A binder for this site on an archaeal thioredoxin-dependent peroxiredoxin must deal with two kinds of surface at once: nonpolar side chains that need cover from water, and lysines and arginines that need polar partners. All structures and binding effects here, however plausible, come from computation and not from measurement.

Target: MVLLKIGDKAPEFKLKDKEGKVHSLSKSKYKVVYFYPKDNTPGCTIEAKEFTSDLKEFEKLNIQVIGISGGDEKTKTKFCDKHNLKILLLSDIDFSVSKKYGVYGKRKFMGIEYLGISRITYVLDKSNKVIQVYDKVNPKNHSKEVLYFIQTL

Starting minibinder: DEEEEFLVLLDLDEEEAKELIRRVVKRFKSEEELEEFIKKLKKVFEKIDPKVYEKIKNFALEEWEKR

The two are predicted to dock like this:
Amino acid sequence: MVLLKIGDKAPEFKLKDKEGKVHSLSKSKYKVVYFYPKDNTPGCTIEAKEFTSDLKEFEKLNIQVIGISGGDEKTKTKFCDKHNLKILLLSDIDFSVSKKYGVYGKRKFMGIEYLGISRITYVLDKSNKVIQVYDKVNPKNHSKEVLYFIQTL
Amino acid sequence: DEEEEFLVLLDLDEEEAKELIRRVVKRFKSEEELEEFIKKLKKVFEKIDPKVYEKIKNFALEEWEKR
């Protein structure tokens, strides 16, 4: 699993939201593309709720926020409705986009291995060049961490 | 590091977490290893999500008692 590096051009994608609408990286000044392992888990819920609570601050700064995981449209609808999530969550059902971003692969806990998406966040500039990578994300306070970083630019 | 590895436990649904903890606890060779696991669990999750700490701790204690 090889992460994108600062300076890399982020891979393009077309992924569906919970309603089947196709989305891509926008022309916003900055983009926050966060990958999360699985809908309706404790960490993913904390992370999505915090990005939702900060969403207006991101919008004020012309920042697109996108969350990506493997769950389908139905799973994402249930996840968003249960937690009143307002951020754009996209379905990467076959993990093809996650693989291009280098975030899908072996995960390990105390010698036990499994496949999945790692919790990774990329910040992209207007040209979709990577300007920050968060590769060992603690979901608690992560939205603020990203927001504050961009405010220093 | 080992504390960052523990964050994986936030990414599992309840059944996945129970299964993972069962496998981990089954491999402990002493009660001391269980105590160290619970200590690390508290350190990592106490300020992130105390409910995850309590739930995983209880799974681990239950699995240890079954041994």

Each design modifies the template, the best design so far, and is compared with it. Substituted residues are the binder's, and the partners they contact are the target's.

## Design 1: positions 4 and 20

Glutamate 4 to tyrosine alters a first-helix salt bridge with Lys136, and leucine 20 to methionine a second-helix contact with Phe109 and Ile112. The design ranks better and becomes the template. Tyr4 packs against Lys136, while Met20 keeps both partners and adds Tyr114. Methionine's flexible chain may fit this nonpolar patch more fully, though either substitution could contribute.

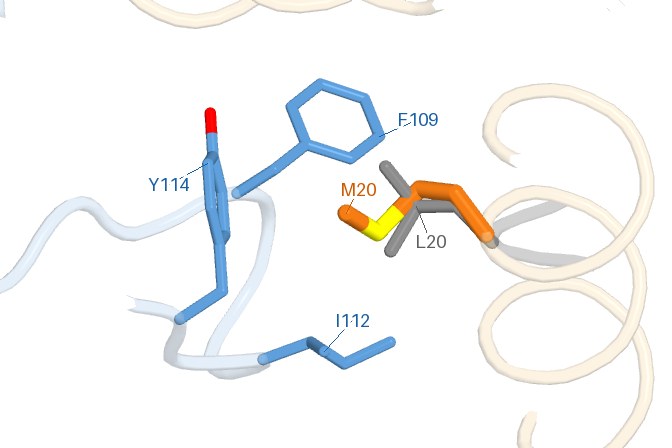
Leucine 20 to methionine, with the old side chain gray, the new one orange and target Phe109, Ile112 and Tyr114 blue. Only one of the repeated predictions is pictured each time, with dashes for its possible hydrogen bonds; the description keeps to bonds found in a majority of the models.

## Design 2: positions 4, 7 and 28

The substitutions are tyrosine 4 to glutamate, leucine 7 to lysine and phenylalanine 28 to leucine. The old residues rest on Lys136, rest on Asn138 and graze Met110, respectively. Predicted affinity is far lower. Glu4 and Lys7 only brush their partners, and Leu28 has no lasting contact, suggesting a general loss of packing.

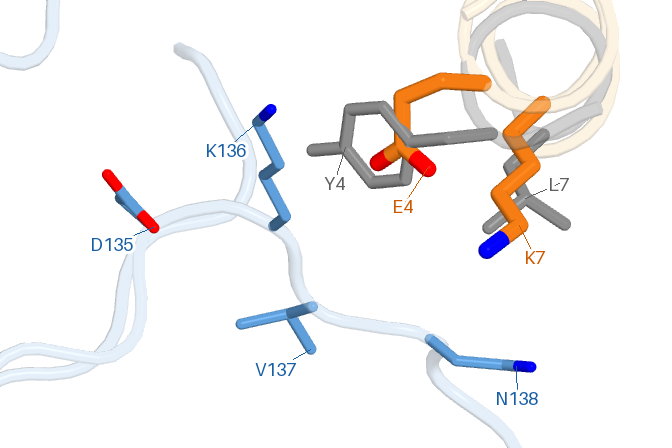
Tyrosine 4 to glutamate and leucine 7 to lysine, near target Lys136 and Asn138.

## Design 3: positions 9, 48 and 49

Leucine 9 to tyrosine changes a contact with Phe109, isoleucine 48 to leucine one with Lys140, and aspartate 49 to threonine a faint one with target Pro42 and Ile46. The predicted effect is negative. Tyr9 and Leu48 keep their partners, Thr49 grazes Ile46, and binder Phe6 loses Met110. The bulkier Tyr9 might disturb neighboring packing.

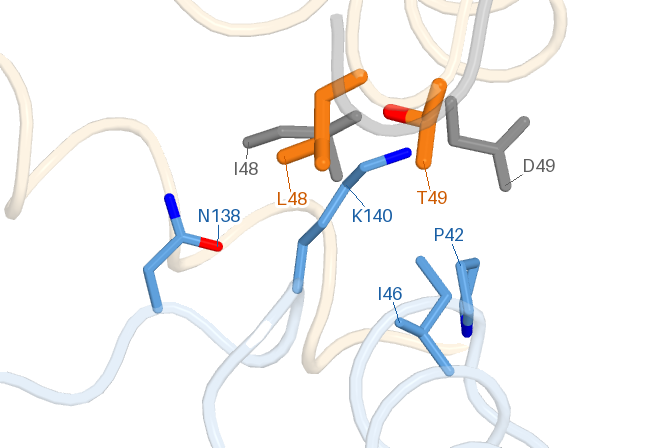
Isoleucine 48 to leucine and aspartate 49 to threonine, near target Pro42, Ile46 and Lys140.

## Design 4: positions 4, 5 and 8

This design combines tyrosine 4 to glutamate, glutamate 5 to isoleucine and valine 8 to glutamine. In the template, Tyr4 touches Lys136, Glu5 touches Phe109 and hydrogen-bonds to the Met110 backbone, and Val8 lies against Phe109 and Tyr114. The design ranks far worse. No reliable binding arrangement emerges, so contacts cannot identify the cause.

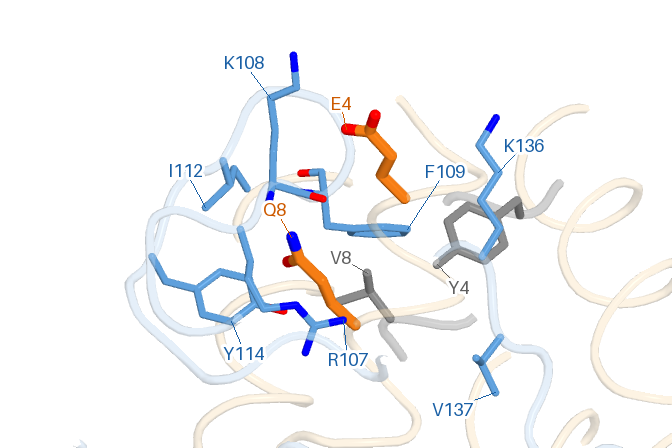
Tyrosine 4 to glutamate and valine 8 to glutamine, overlaid on the template's pose near target Phe109, Tyr114 and Lys136.

## Design 5: positions 6 and 48

Phenylalanine 6 to tyrosine adds a hydroxyl to a ring touching Phe109 and Met110, and isoleucine 48 to histidine changes a third-helix contact with Lys140. The pair is predicted to impair binding. His48 gains a hydrogen bond to Asn138, but Tyr6 loses Met110 and binder Leu10 loses some packing. The hydroxyl may suit these nonpolar surroundings poorly.

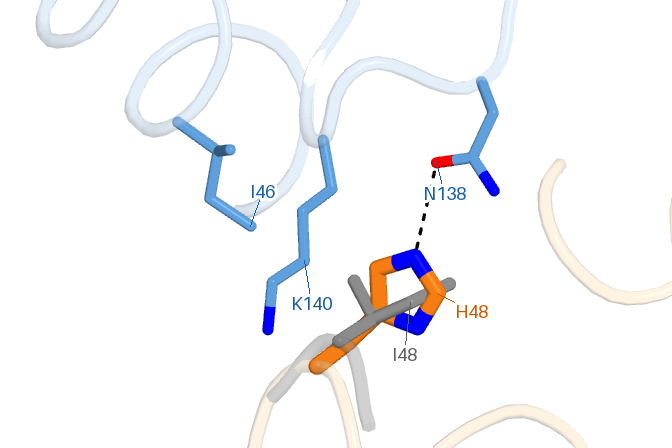
Isoleucine 48 to histidine, near target Ile46, Asn138 and Lys140.

## Design 6: positions 5 and 20

Glutamate 5 to phenylalanine replaces the side chain bonded to the Met110 backbone, and methionine 20 to isoleucine the one spanning Phe109, Ile112 and Tyr114. Predicted affinity is lower. Phe5 cannot make that hydrogen bond and hardly meets Phe109, while the shorter Ile20 misses Ile112. Either loss could explain the decline.

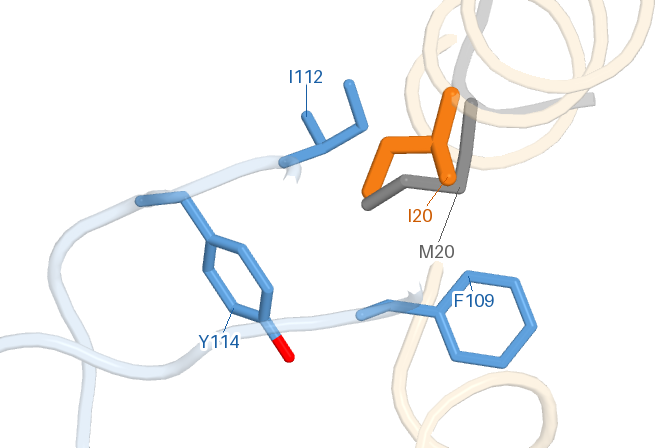
Methionine 20 to isoleucine, near target Phe109, Ile112 and Tyr114.

## Design 7: positions 8, 27 and 52

The substitutions are valine 8 to glutamine, arginine 27 to lysine and valine 52 to aspartate. Val8 touches Phe109 and Tyr114, Arg27 bonds to the Met110 backbone, and Val52 touches target Pro42. The predicted effect is positive, and this becomes the template. Gln8 lies against Arg107 and hydrogen-bonds to Tyr114 and the Lys108 backbone, while Lys27 and Asp52 preserve the earlier contacts. Glutamine's amide, both donor and acceptor, is a plausible but unisolated source of the gain.

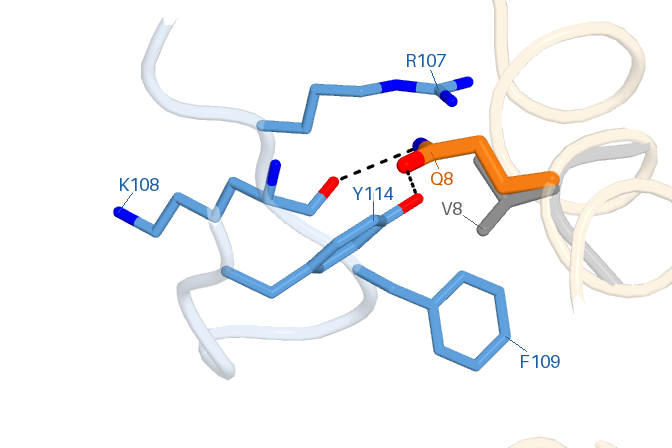
Valine 8 to glutamine, near target Arg107, Lys108, Phe109 and Tyr114.

## Design 8: positions 4 and 48

Tyrosine 4 to glutamate is paired with isoleucine 48 to asparagine. Tyr4 now covers Lys136 and Val137, while Ile48 only skims target Ile46, Asn138 and Lys140. The ranking is essentially unchanged, and the template stays. Glu4 still touches Lys136 and Asn48 remains peripheral, so neither old side chain appears essential.

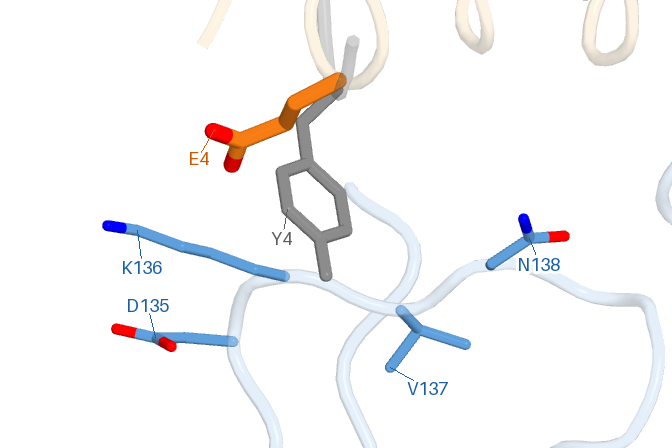
Tyrosine 4 to glutamate, near target Lys136 and Val137.

## Design 9: positions 8 and 37

Glutamine 8 to aspartate changes the partner of Tyr114 and the Lys108 backbone, and phenylalanine 37 to valine shrinks a third-helix contact with Phe109 and Met110. Predicted affinity is much lower. Asp8 forms a salt bridge with Arg107 but loses both hydrogen bonds, and Val37 reaches only Met110. The new charge pair apparently cannot offset these losses.

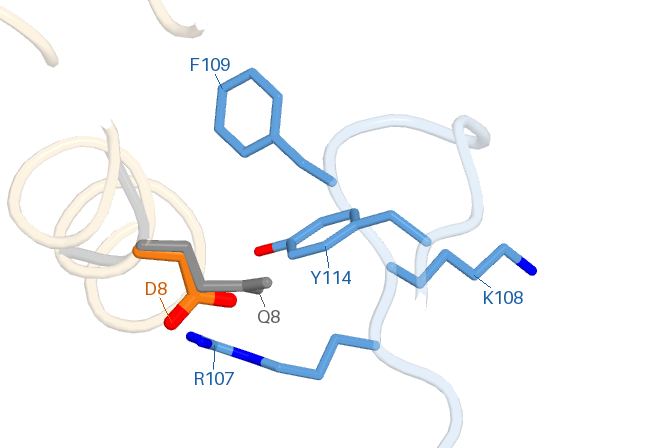
Glutamine 8 to aspartate, near target Arg107, Lys108 and Tyr114.

## Design 10: positions 6 and 27

Phenylalanine 6 to leucine removes a ring from Phe109 and Met110, and lysine 27 to glutamate reverses the charge of a residue bonded to the Met110 backbone. The design ranks worse. Leu6 touches only Phe109, Glu27 makes no stable contact, and binder Phe28 and Phe37 each lose a partner. The cover around this target segment seems to loosen.

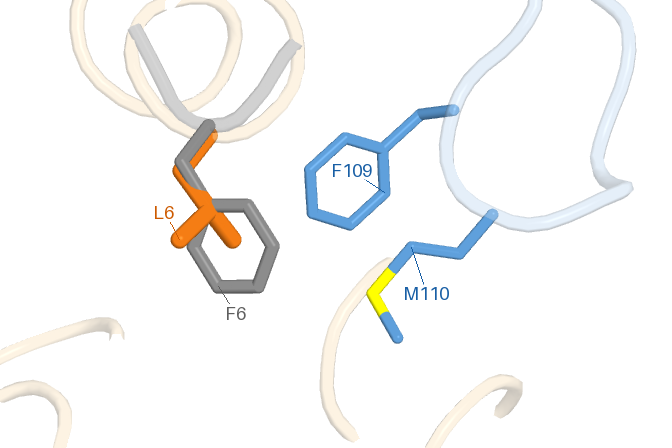
Phenylalanine 6 to leucine, near target Phe109 and Met110.

## Design 11: positions 4 and 17

Tyrosine 4 to glutamate, beside Lys136 and Val137, accompanies alanine 17 to leucine, at a second-helix position without persistent target contact. The predicted effect is neutral, leaving the template in place. Glu4 retains Lys136 and Leu17 finds no partner, again suggesting that the ring at position 4 is dispensable.

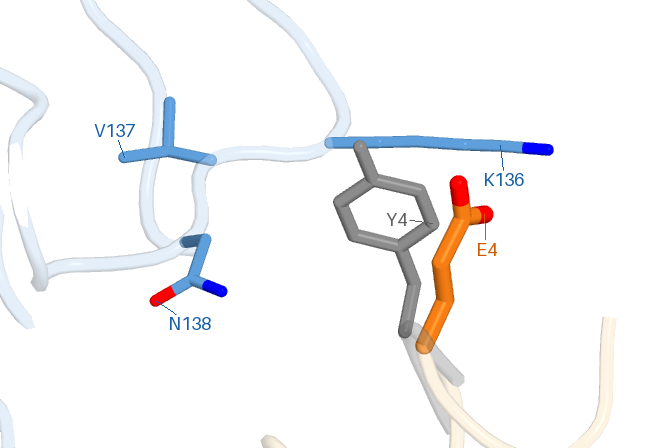
Tyrosine 4 to glutamate, near target Lys136, Val137 and Asn138.

## Design 12: positions 23 and 48

Arginine 23 to lysine changes a contact with Ile112, and isoleucine 48 to histidine a residue loosely adjoining target Ile46, Asn138 and Lys140. The pair is predicted to improve binding and is carried forward. Lys23 keeps Ile112, while His48 packs against Ile46 and Lys140 and hydrogen-bonds to Asn138. Its polar ring seems suited to this mixed surface, which would point to Tyr6 as the liability in design 5, although the templates differ.

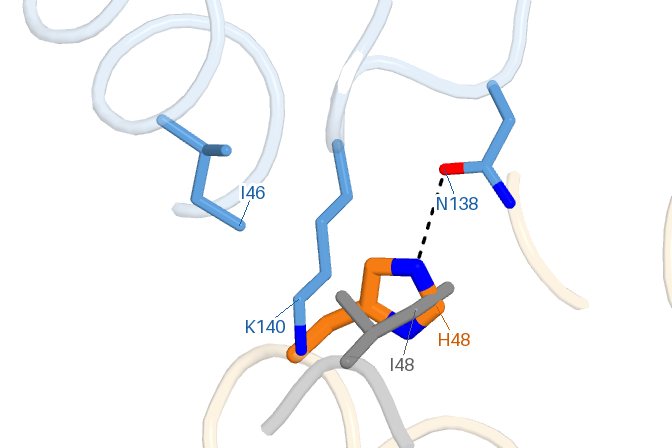
Isoleucine 48 to histidine, near target Ile46, Asn138 and Lys140.

## Design 13: positions 7, 12 and 37

The substitutions are leucine 7 to phenylalanine, leucine 12 to isoleucine and phenylalanine 37 to asparagine. Leu7 touches Asn138, Leu12 lies in a loop at the interface margin, and Phe37 covers Phe109 and Met110. The predicted effect is strongly negative. Phe7 keeps Asn138 and Ile12 stays marginal, but Asn37 merely grazes Met110. As in design 9, lost aromatic packing is a likely contributor.

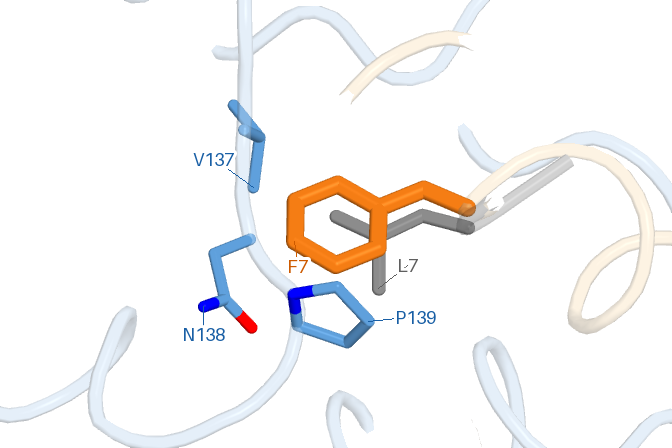
Leucine 7 to phenylalanine, near target Val137, Asn138 and Pro139.

## Design 14: positions 8 and 20

Glutamine 8 to methionine and methionine 20 to glutamine exchange the residue bonded to Lys108 and Tyr114 with the one covering Phe109, Ile112 and Tyr114. The design ranks far worse. Met8 packs but makes neither hydrogen bond, and Gln20 scarcely meets the nonpolar patch. With side chains so similar in size, misplaced polarity is the probable cause.

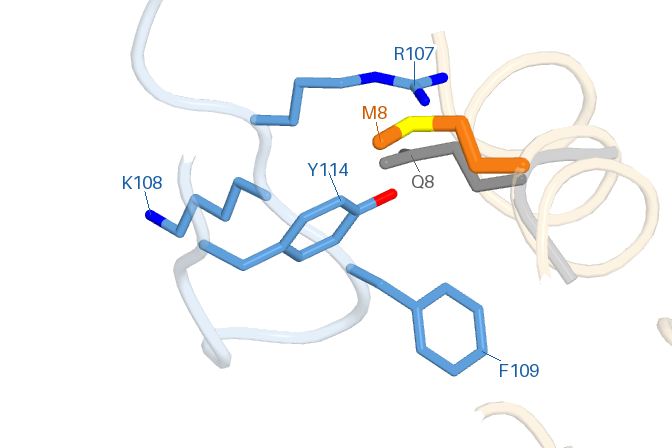
Glutamine 8 to methionine, near target Arg107, Lys108, Phe109 and Tyr114.

## Design 15: positions 9 and 16

Leucine 9 to phenylalanine enlarges a contact with Phe109, and glutamate 16 to leucine replaces a salt-bridge partner of target Lys38. Together they are predicted to impair binding greatly. Phe9 keeps Phe109, while Leu16 touches Tyr114 instead of Lys38. The missing charge pair and crowding by the ring may both count.

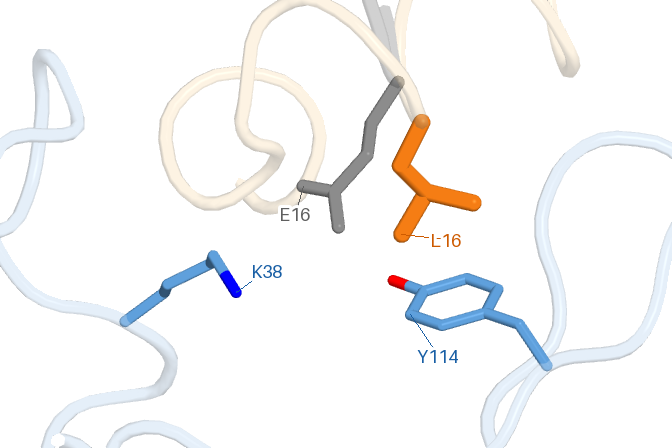
Glutamate 16 to leucine, near target Lys38 and Tyr114.

## Design 16: positions 11 and 13

Aspartate 11 to asparagine neutralizes the partner of Arg107 and Arg119, and aspartate 13 to glutamate lengthens a loop residue paired with target Lys38. Predicted affinity is lower. Glu13 preserves its salt bridge, whereas Asn11 trades both of its bridges for a hydrogen bond to Arg119. The two arginines probably favor a full negative charge.

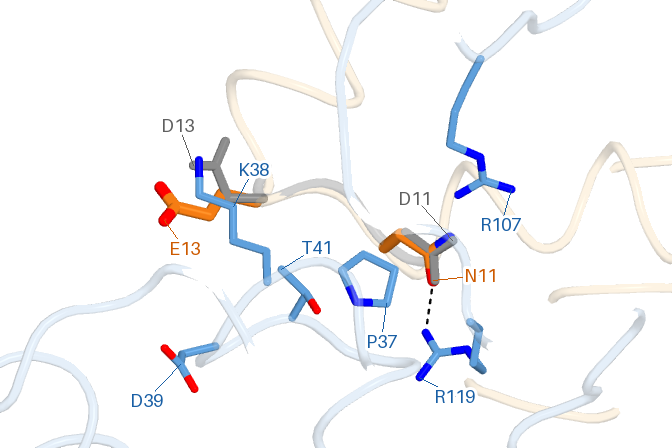
Aspartate 11 to asparagine and aspartate 13 to glutamate, near target Lys38, Arg107 and Arg119.

## Design 17: positions 8, 9 and 27

This design combines glutamine 8 to leucine, leucine 9 to glutamate and lysine 27 to serine. Gln8 bonds to Lys108 and Tyr114, Leu9 touches Phe109, and Lys27 now only brushes Met110, Gly111 and Ile112. It ranks far worse. The complex cannot be modelled reliably, though removing the amide and placing a charge beside Phe109 are both plausible causes.

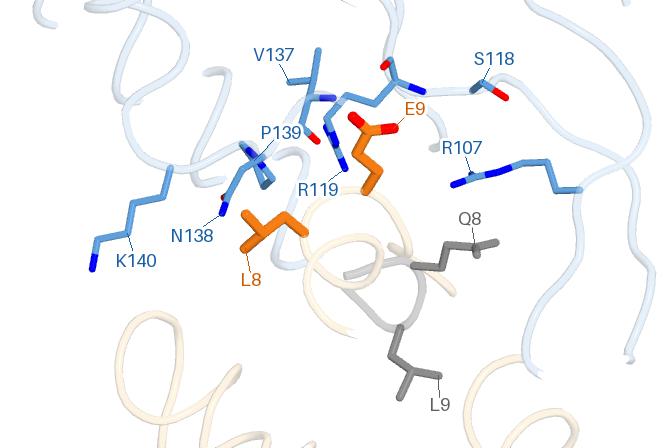
Glutamine 8 to leucine and leucine 9 to glutamate, overlaid on the template's pose with target Arg107, Arg119 and Asn138 drawn.

## Design 18: positions 5 and 11

Glutamate 5 to arginine alters a contact with Phe109 and Met110, and aspartate 11 to serine the salt bridges with Arg107 and Arg119. The predicted effect is negative. Arg5 retains only Phe109, and Ser11 hydrogen-bonds to Arg119 without replacing either bridge. Both substitutions remove negative charge, which this basic site probably disfavors.

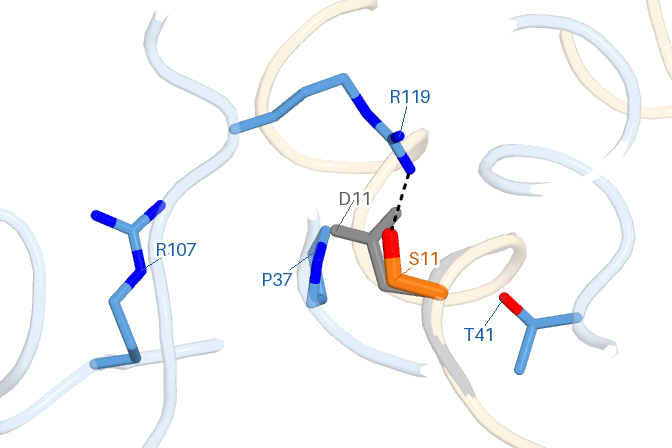
Aspartate 11 to serine, near target Pro37, Arg107 and Arg119.

## Design 19: positions 4, 7 and 20

The substitutions are tyrosine 4 to glutamate, leucine 7 to lysine and methionine 20 to leucine. The old residues touch Lys136, Asn138 and the patch around Phe109, respectively. Predicted affinity is far lower. Leu20 keeps its partners, but Glu4 disengages, Lys7 hardly reaches Asn138, and binder Asp11 loses Arg107. Since Glu4 is tolerated in designs 8 and 11, suspicion falls on Lys7, shared with design 2, whose charge may be unwelcome here.

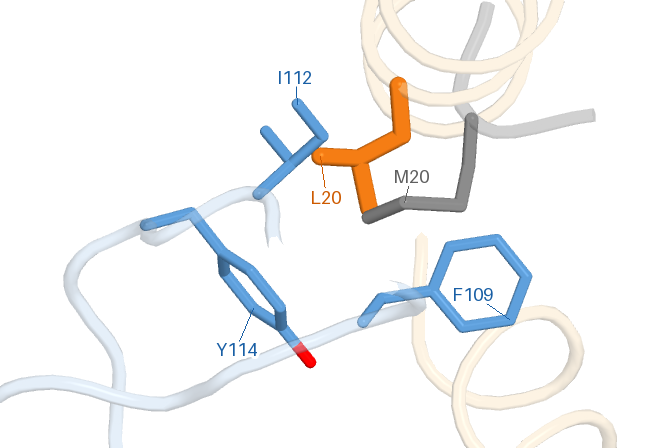
Methionine 20 to leucine, near target Phe109, Ile112 and Tyr114.

## What the predictions favor

Design 12 is the best overall, ranking far better than the start with a confidently modelled interface. It carries Tyr4, Gln8, Met20, Lys23, Lys27, His48 and Asp52.

Final minibinder: DEEYEFLQLLDLDEEEAKEMIRKVVKKFKSEEELEEFIKKLKKVFEKHDPKDYEKIKNFALEEWEKR

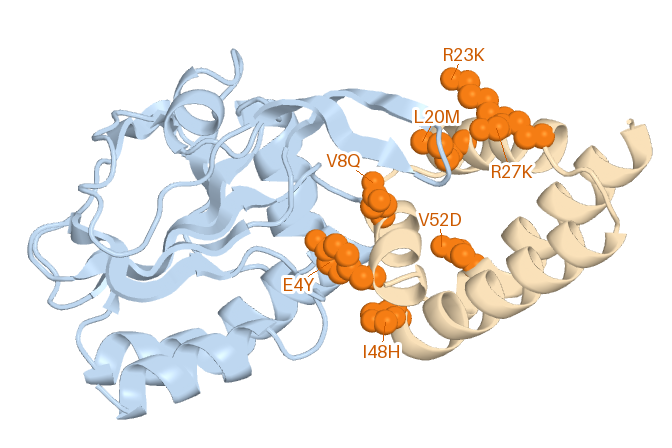
The final complex, with the target pale blue, the binder pale orange and side chains that differ from the start as orange spheres.

Because substitutions come in groups, individual preferences remain inferences. The predictions favor nonpolar cover for target Phe109, Met110 and Ile112, supplied by binder Phe6, Leu9, Met20, Val24, Phe28 and Phe37. Around it they favor well-placed hydrogen bonds: binder Glu5 to the Met110 backbone, Gln8 to Tyr114 and the Lys108 backbone, and His48 to Asn138, with the backbone of Leu10 bonded to that of target Gly43. Carboxylates suit binder position 11, facing Arg107 and Arg119, and positions 13 and 16, facing target Lys38. Position 4 accepts tyrosine or glutamate.

The predictions argue against shrinking the binder's phenylalanines, adding polarity at positions 6, 20 or 37, placing an aromatic ring at 9 or a lysine at 7, giving up the glutamine at 8, and removing the acids at 5, 11 or 16.